Biochemist: The target is an ABM domain-containing protein: MIKVIIERHIAEGLEKAYQEKIRALMLQITDRPGFLKGDAYRDVHHPNHFYVISNWENIECWERWQSSPGRQQLLGELAPFMESDEKCTVLALKVSYEAQPAKYARPTQTYSY

The starting nanobody is: QVQLQESGGGLVQAGGSLRLSCAASGSTSGIRGMGWYRQAPGKQRELVAHSISGFPPIYADSVKGRFTISRDNAKNTVYLQMNSLKPEDTAVYYCNAITVSSSNKPSYYWGQGTQVTVSS

Here is the predicted structure of the unmutated complex.
């Protein structure tokens, strides 16, 4: 499982229009092979800074989407709202901790790498 | 490169009307949006209205119902019809153009600004 963090800086005054546009476009990603989850965030201290954080089954599924004509069309539709290129960060899961009763947070399986 | 030339600013009484124009020249084929921002003395620049291709017109709440943005794509020109003007509309109005390259890279261009003064 991988996590992809996309940071976008939206031009002043275009934030609301961007949010409407991205909401519609995100519905198109939910059927992509290997897509697991996506969340949209706004930086609480920089109201024109937005994040999309998504989980994918593996890096190959993400790279297939990233290079697809569909993603290029999505970027073309978003570009007029952005003041610069998006920043993309791809992360592999290393370890997880949970805030449950402190009895557990250990994996049930061993990773082999 | 894109150059922007504003016109139509001036002095008008409250309740009056003005029409701003902004013509784009240079490398205009990549223009995906044109719009208007304004800056009053001692304030930050704020959006007034924007016209992005394929998207409904965007207006600041303070001008909705009074201002209308329109474009003539053949002339690469954007217009701002300002009706029911108020003293608080007094500002320098800046034309903005947004280009998007074939690689989906945005660029922003600004005009020199035109003064709008609304007297009470």
């Amino acid at each position: 499982m991988i996590k992809v963090i996309i940071e976008r800086h939206i031009a002043e005054g275009l934030e609301k229009a961007y949010q409407e546009k991205i909401r519609a476009l995100m519905l198109q990603i939910t059927d992509r092979p290997g897509f697991l989850k996506g969340d949209a965030y706004r930086d609480v201290h920089h109201p024109n800074h937005f994040y999309v954080i998504s989980n994918w089954e593996n890096i190959e599924c993400w790279e297939r989407w990233q290079s697809s004509p569909g993603r290029q069309q999505l970027l073309g539709e978003l570009a007029p709202f952005m003041e610069s290129d998006e920043k993309c960060t791809v992360l592999a899961l290393k370890v997880s901790y949970e805030a449950q009763p402190a009895k557990y947070a250990r994996p049930t399986q061993t990773y082999s790498y | 490169q894109v150059q922007l030339q504003e016109s139509g600013g001036g002095l008008v009484q409250a309740g009056g009307s003005l029409r701003l124009s902004c013509a784009a020249s240079g490398s205009t084929s990549g223009i995906r949006g044109m719009g208007w921002y304004r800056q009053a003395p001692g304030k930050q620049r704020e959006l007034v209205a924007h016209s992005i291709s394929g998207f409904p017109p965007i207006y600041a709440d303070s001008v909705k119902g009074r201002f209308t943005i329109s474009r003539d794509n053949a002339k690469n020109t954007v217009y701002l019809q300002m009706n029911s003007l108020k003293p608080e509309d007094t500002a320098v109005y800046y034309c903005n153009a947004i280009t998007v390259s074939s690689s989906n890279k945005p660029s922003y261009y600004w005009g020199q600004g035109t003064q709008v003064t609304v007297s009470s």

Structural biologist: Every structure here is predicted, and the binding outcomes are computed from those structures rather than measured.

Biochemist: Numbering each chain sequentially, does p.Val100Ile/p.Lys105Pro in the binder strengthen or weaken the complex?

Structural biologist: It greatly weakens the predicted complex. In the parent's CDR3, Val100 rests against target Ala79 and Pro80, while Lys105 forms a salt bridge with target Asp85. Proline removes that charge and restricts the backbone, but the bulkier isoleucine may also contribute. The design has no reliable placement on the target.

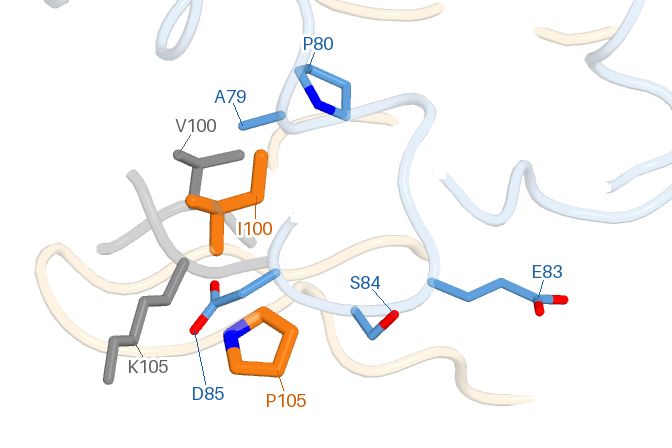
The changes p.Val100Ile/p.Lys105Pro near target Ala79, Pro80 and Asp85, with old side chains gray, new ones orange and target residues blue. Throughout, dashed lines are the polar contacts of just the one model drawn; the text follows the consensus of the predictions, so the two can differ.

Biochemist: Judge the p.Ile58Leu/p.Asn104Pro design: does binding drop?

Structural biologist: Yes, predicted binding drops steeply, and the new contacts are uncertain. The parent's Ile58, in CDR2, touches target Ala17. Its Asn104, in CDR3, hydrogen-bonds to the backbone of target Gln72 and lies against Leu75 and Gly76. Proline cannot donate that bond, though its effect is inseparable here from leucine's.

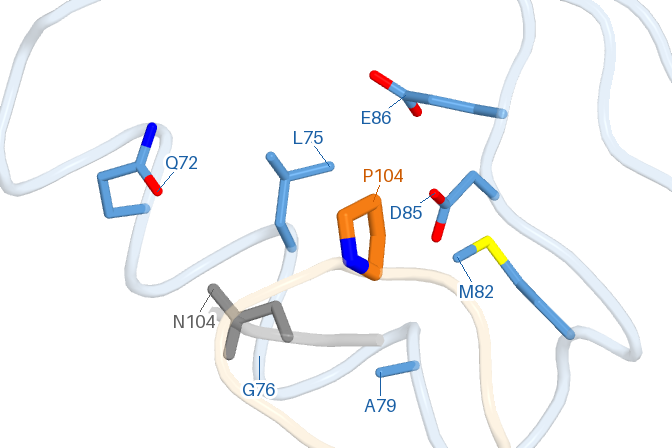
The change p.Asn104Pro, overlaid on the parent's pose beside target Gln72, Leu75 and Gly76.

Biochemist: Is p.Pro106Gln likely to harm binding?

Structural biologist: Yes, it is predicted to be very harmful, leaving no convincing binding arrangement. Pro106 in CDR3 nestles against target Met82 and Ser84. Its ring probably supplies both a compact contact and a loop shape that flexible glutamine cannot maintain.

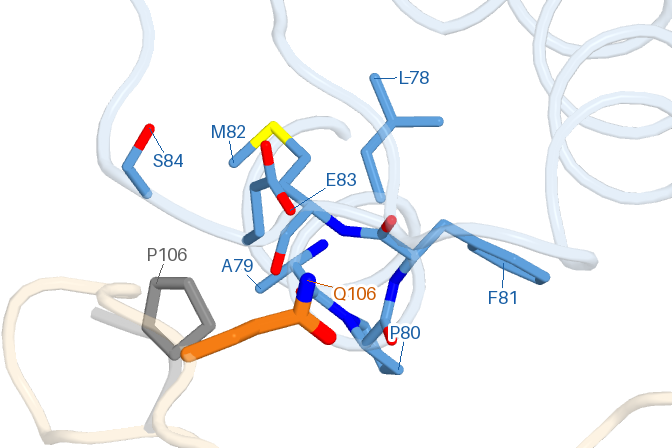
The change p.Pro106Gln, overlaid on the parent's pose beside target Met82 and Ser84.

Biochemist: What does p.Val100Ile/p.Asn104Gly/p.Lys105Pro do to the strength of the complex?

Structural biologist: It weakens the modelled complex greatly. Ile100 still meets target Ala79 and Pro80, but Gly104 loses the bond to target Gln72, and Pro105 trades the salt bridge for contact with target Ser84. Binder Arg32 and Ile98 also leave target Pro80. A new salt bridge from binder Asp61 to target Lys16 apparently cannot compensate.

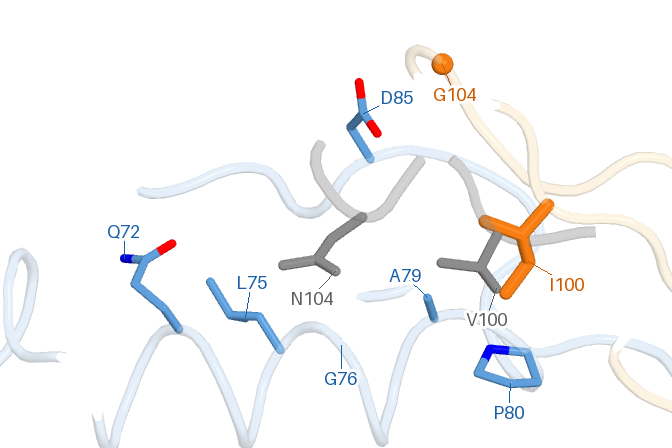
The changes p.Val100Ile/p.Asn104Gly near target Gln72, Ala79 and Pro80.

Biochemist: What would you expect from p.Phe55Gly/p.Ile98Leu/p.Pro106Ser?

Structural biologist: Expect weaker binding, in a different orientation. Phe55 in CDR2 covers target Ala17, Lys21 and Phe81, whereas glycine holds no lasting contact. In CDR3, Leu98 keeps target Pro80 and adds Phe81, while Ser106 leaves target Met82 and Ser84 for Phe81. Losing either ring could explain the decline.

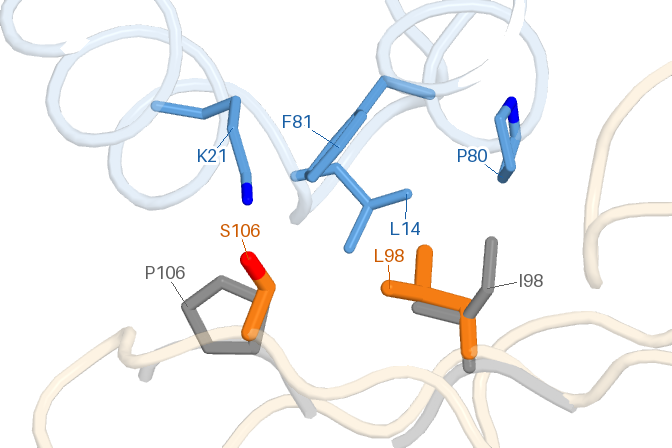
The changes p.Ile98Leu/p.Pro106Ser near target Pro80 and Phe81, with the parent overlaid on the new pose.

Biochemist: Does p.Pro106Arg strengthen or weaken the complex?

Structural biologist: It severely weakens the predicted complex, with no dependable fit. Like glutamine, arginine puts a long, flexible side chain where proline meets target Met82 and Ser84, again suggesting that compactness or rigidity matters.

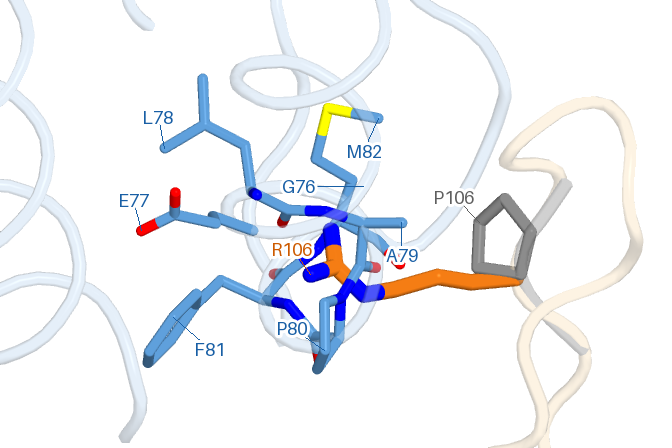
The change p.Pro106Arg, overlaid on the parent's pose beside target Ala79 and Met82.

Biochemist: Judge p.Ile98Phe/p.Lys105Ser/p.Pro106Leu: does binding drop?

Structural biologist: Yes, computed binding drops. Phe98 extends from target Pro80 to Gly76 and Ala79, and Leu106 keeps target Met82 while making a backbone hydrogen bond to Asp85. But Ser105 cannot keep the salt bridge, and the binder shifts, separating its framework Tyr37 and Leu47 from target Glu12 and Gly13. The local gains seem to cost contacts elsewhere.

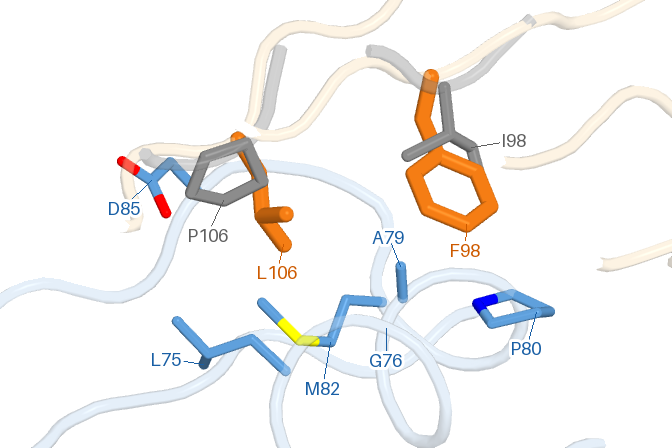
The changes p.Ile98Phe/p.Pro106Leu near target Pro80, Met82 and Asp85, with the parent overlaid on the new pose.

Biochemist: Is p.Arg32Asn/p.Asn104Gly/p.Tyr108Arg likely to be harmful?

Structural biologist: No, it is predicted to be roughly neutral, so the parent stays. In CDR1, Asn32 keeps target Pro80 but loses arginine's hydrogen bond to the Gly76 backbone. Gly104 gives up the bond to target Gln72. In CDR3, Arg108 retains tyrosine's contact with target Ala11 and adds hydrogen bonds to the Pro80 and Met82 backbones, possibly offsetting those losses.

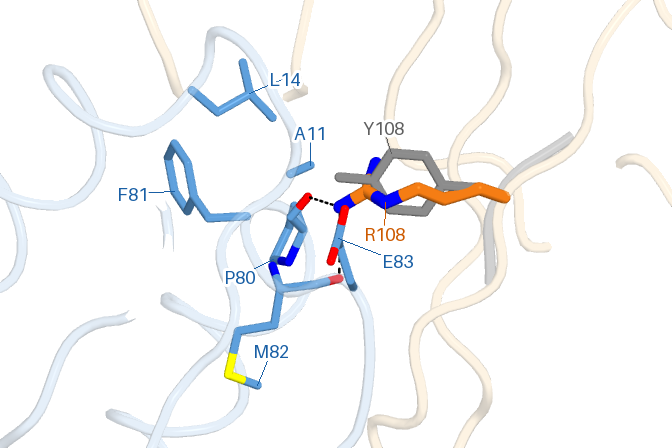
The change p.Tyr108Arg near target Ala11, Pro80 and Met82.

Biochemist: What does p.Val100Pro do to the complex?

Structural biologist: It sharply weakens predicted binding and leaves the binder's position unresolved. Valine sits against target Ala79 and Pro80. Proline is also nonpolar, so the trouble may be its shape or its constraint on the CDR3 backbone.

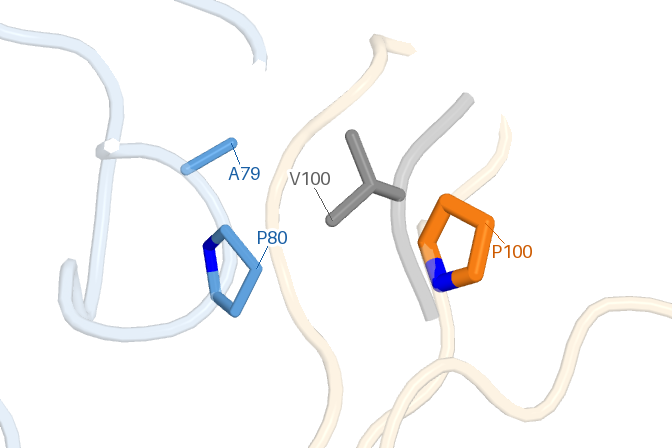
The change p.Val100Pro near target Ala79 and Pro80.

Biochemist: What would you expect from p.Ile98Leu alone?

Structural biologist: Expect roughly unchanged binding, and the change is not kept. Isoleucine leans on target Pro80, whereas leucine grazes Ala11, Leu14, Pro80 and Met82. Binder Pro106 gains target Ala79 while binder Ile52 loses target Pro80, which looks like an even exchange of nonpolar contacts.

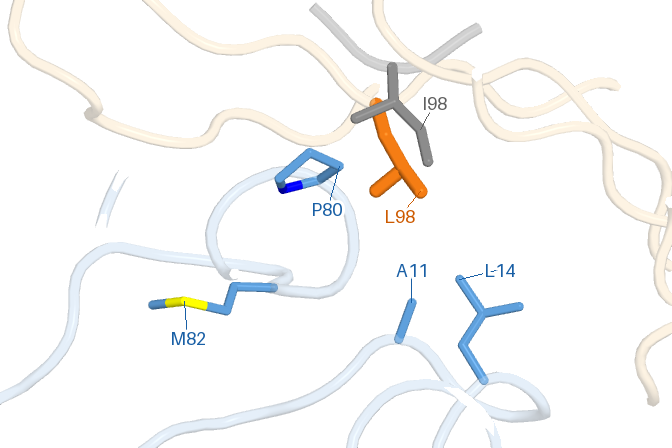
The change p.Ile98Leu near target Ala11, Leu14, Pro80 and Met82.

Biochemist: Does p.Ile52Asp/p.Phe55Tyr/p.Pro106Gly strengthen or weaken the complex?

Structural biologist: It greatly weakens the modelled complex, and no trustworthy arrangement emerges. Ile52 in CDR2 occupies a hydrophobic patch of target Leu14, Pro80 and Phe81, where burying aspartate should be costly. However, the design also adds a hydroxyl to binder Phe55 and removes the Pro106 ring, so the cause is ambiguous.

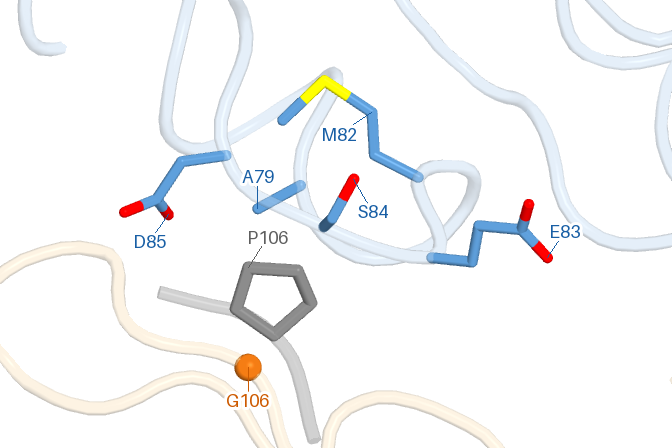
The change p.Pro106Gly, overlaid on the parent's pose beside target Met82 and Ser84.

Biochemist: Judge p.Arg32Phe/p.Val100Pro: does binding drop?

Structural biologist: Yes, predicted binding falls heavily, with no clear docking position. Phenylalanine cannot reproduce Arg32's hydrogen bond to target Gly76, but p.Val100Pro already does severe damage alone, so this says little about position 32.

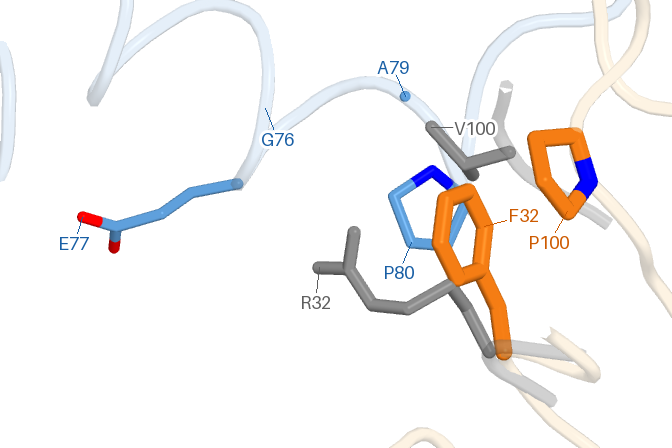
The changes p.Arg32Phe/p.Val100Pro near target Gly76, Ala79 and Pro80.

Biochemist: Is p.His50Tyr likely to harm binding?

Structural biologist: No, it is predicted to help, and this design becomes the parent. Both rings at this CDR2 position contact target Leu14. Meanwhile, binder Ile52 loses that leucine and binder Pro106 gains target Ala79. The larger ring may cover the leucine better, though the contacts do not clearly explain the gain.

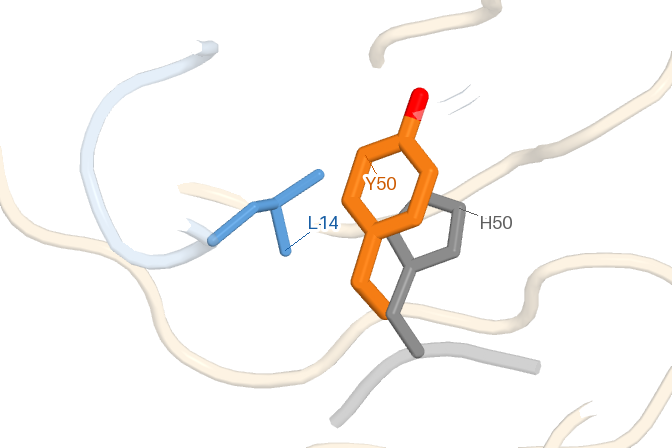
The change p.His50Tyr beside target Leu14.

Biochemist: What does p.Ile58Gly/p.Ile98Tyr/p.Lys105Arg do to the complex?

Structural biologist: It weakens computed binding drastically, and the binder cannot be placed reliably. In this parent, Ile58 touches target Leu14 and Ile98 touches target Pro80. Glycine strips away one nonpolar contact, and tyrosine may crowd the other. Arginine preserves the charge facing target Asp85.

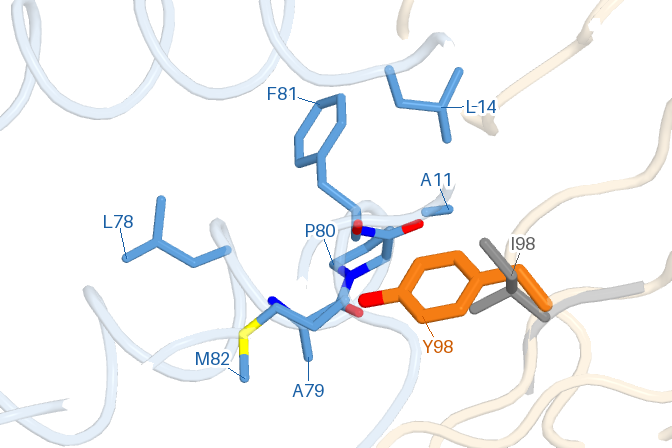
The change p.Ile98Tyr, overlaid on the parent's pose beside target Leu14, Pro80 and Phe81.

Biochemist: What would you expect from p.Ile58Leu/p.Val100Pro/p.Tyr108Phe?

Structural biologist: Expect much weaker binding, without a credible fit. Leu58 alters the branching beside target Leu14, and Phe108 removes a hydroxyl from the ring touching target Ala11 and Glu83. Pro100 is the likeliest culprit, given its effect alone, and may mask theirs.

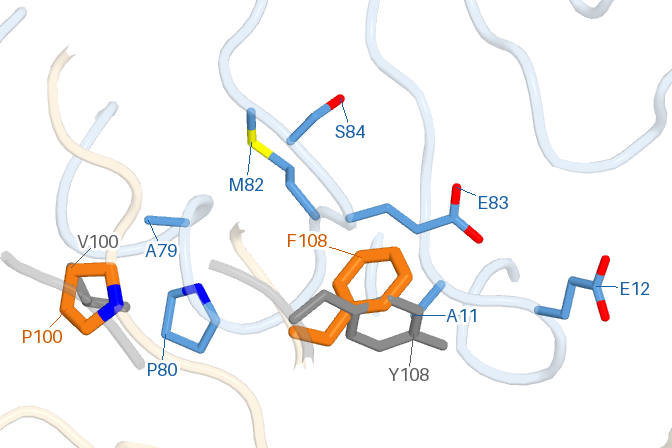
The changes p.Val100Pro/p.Tyr108Phe, overlaid on the parent's pose beside target Ala11, Pro80 and Glu83.

Biochemist: Does p.Lys105Arg/p.Ser107Thr/p.Tyr108His strengthen or weaken the complex?

Structural biologist: It strengthens the predicted complex, and all three CDR3 changes carry forward. Arg105 maintains the salt bridge to target Asp85. His108 gives up target Ala11, keeps Glu83 and gains a hydrogen bond to the Met82 backbone. Binder position 107 has no persistent contact either way, while Ile58 regains target Ala17 and Pro106 loses target Ala79 and Asp85. The new hydrogen bond plausibly helps, but no change is isolated.

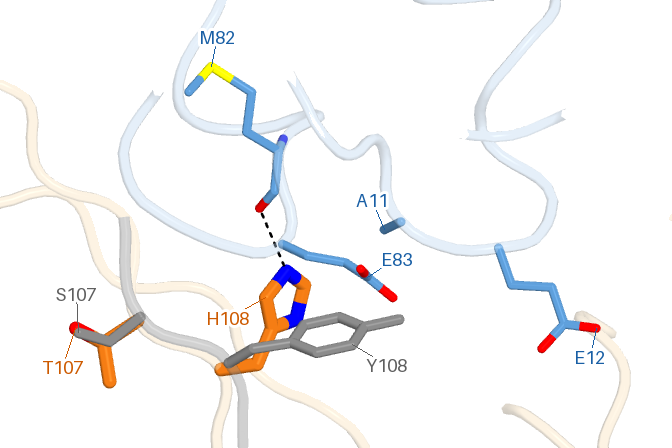
The changes p.Ser107Thr/p.Tyr108His near target Ala11, Met82 and Glu83.

Biochemist: Judge p.Arg32Tyr/p.Ile98Phe/p.His108Arg: does binding drop?

Structural biologist: Yes, modelled binding plunges, and the new geometry is uncertain. The parent's Arg32 and Ile98 both touch target Pro80, where two aromatic rings may be too bulky. His108's bond to target Met82 is also at stake, although arginine makes such a bond in an earlier design.

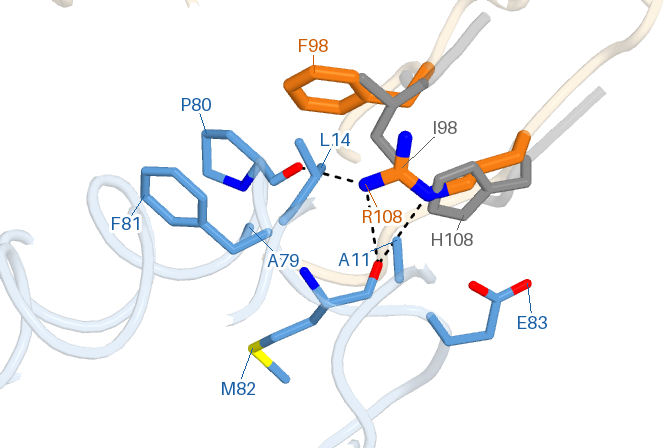
The changes p.Ile98Phe/p.His108Arg near target Pro80, Met82 and Glu83.

Biochemist: Is p.Tyr50His/p.Gly54Asn likely to be harmful?

Structural biologist: No, it is predicted to be beneficial, and becomes the parent. The restored His50 contacts target Leu14 as tyrosine does, and binder position 54 has no stable contact before or after, so contacts leave the gain unexplained. Asparagine might influence CDR2's shape, or the better ring at 50 may depend on the surrounding sequence.

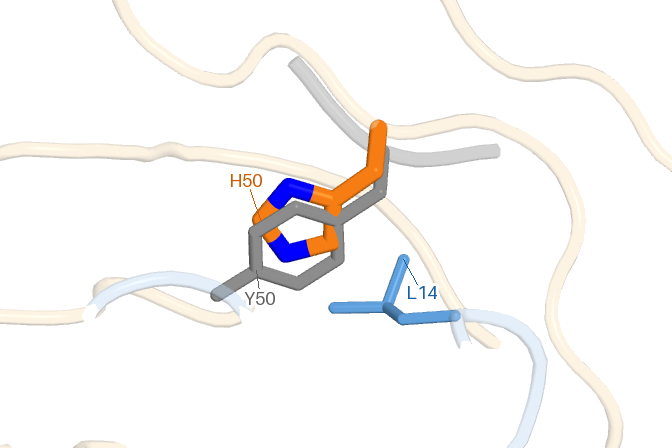
The change p.Tyr50His beside target Leu14.

Biochemist: What does p.Ser53Asp/p.Pro57Leu do to the strength of the complex?

Structural biologist: Nothing notable in the prediction, so the parent stays. Neither CDR2 position consistently touches the target before or after, which may explain the tolerance. Binder Ile52 regains target Leu14, while His108 slips off target Glu83.

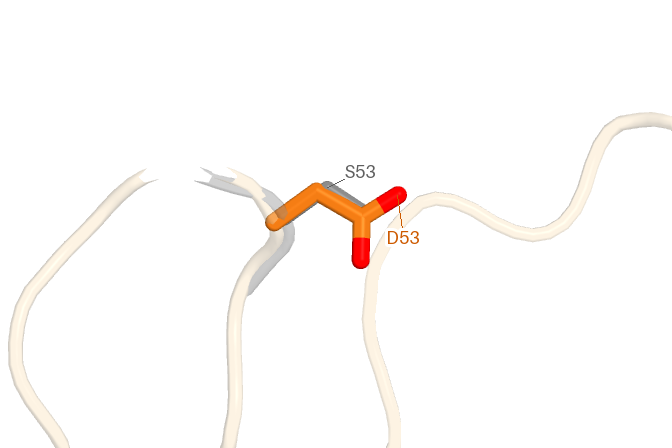
The change p.Ser53Asp, with no target residue near enough to draw.

Biochemist: Which design is best overall?

Structural biologist: The one carrying p.Gly54Asn/p.Lys105Arg/p.Ser107Thr/p.Tyr108His. Its interface is confidently modelled, and its predicted binding is far better than the starting nanobody's. Its sequence is: QVQLQESGGGLVQAGGSLRLSCAASGSTSGIRGMGWYRQAPGKQRELVAHSISNFPPIYADSVKGRFTISRDNAKNTVYLQMNSLKPEDTAVYYCNAITVSSSNRPTHYWGQGTQVTVSS

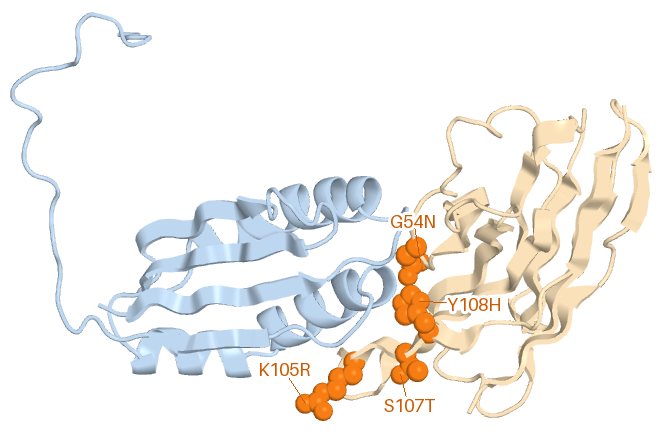
The whole final complex, with the target pale blue, the binder pale orange and side chains differing from the start as orange spheres.

Biochemist: What does this target want from a binder?

Structural biologist: The predictions favor nonpolar coverage of target Leu14, Ala17, Ala79, Pro80 and Phe81. The binder supplies it through Ile52, Phe55, Ile58, Val100, isoleucine or leucine at 98, and a histidine or tyrosine ring at 50. Its Pro106 adds a compact contact with target Met82 and Ser84.

Around that patch, they favor a positive side chain at binder position 105, facing target Asp85, and hydrogen bonds to the target backbone: binder Arg32 to Gly76, Tyr37 to Glu12, Asn104 to Gln72 and His108 to Met82. The bonds from 32 and 104 appear dispensable when others replace them.

They most clearly disfavor putting proline at binder position 100 or replacing the one at 106. Aromatics at 98, proline at 104 or 105, aspartate at 52 and glycine at 55 or 58 also look best avoided, though that evidence comes only from combined changes.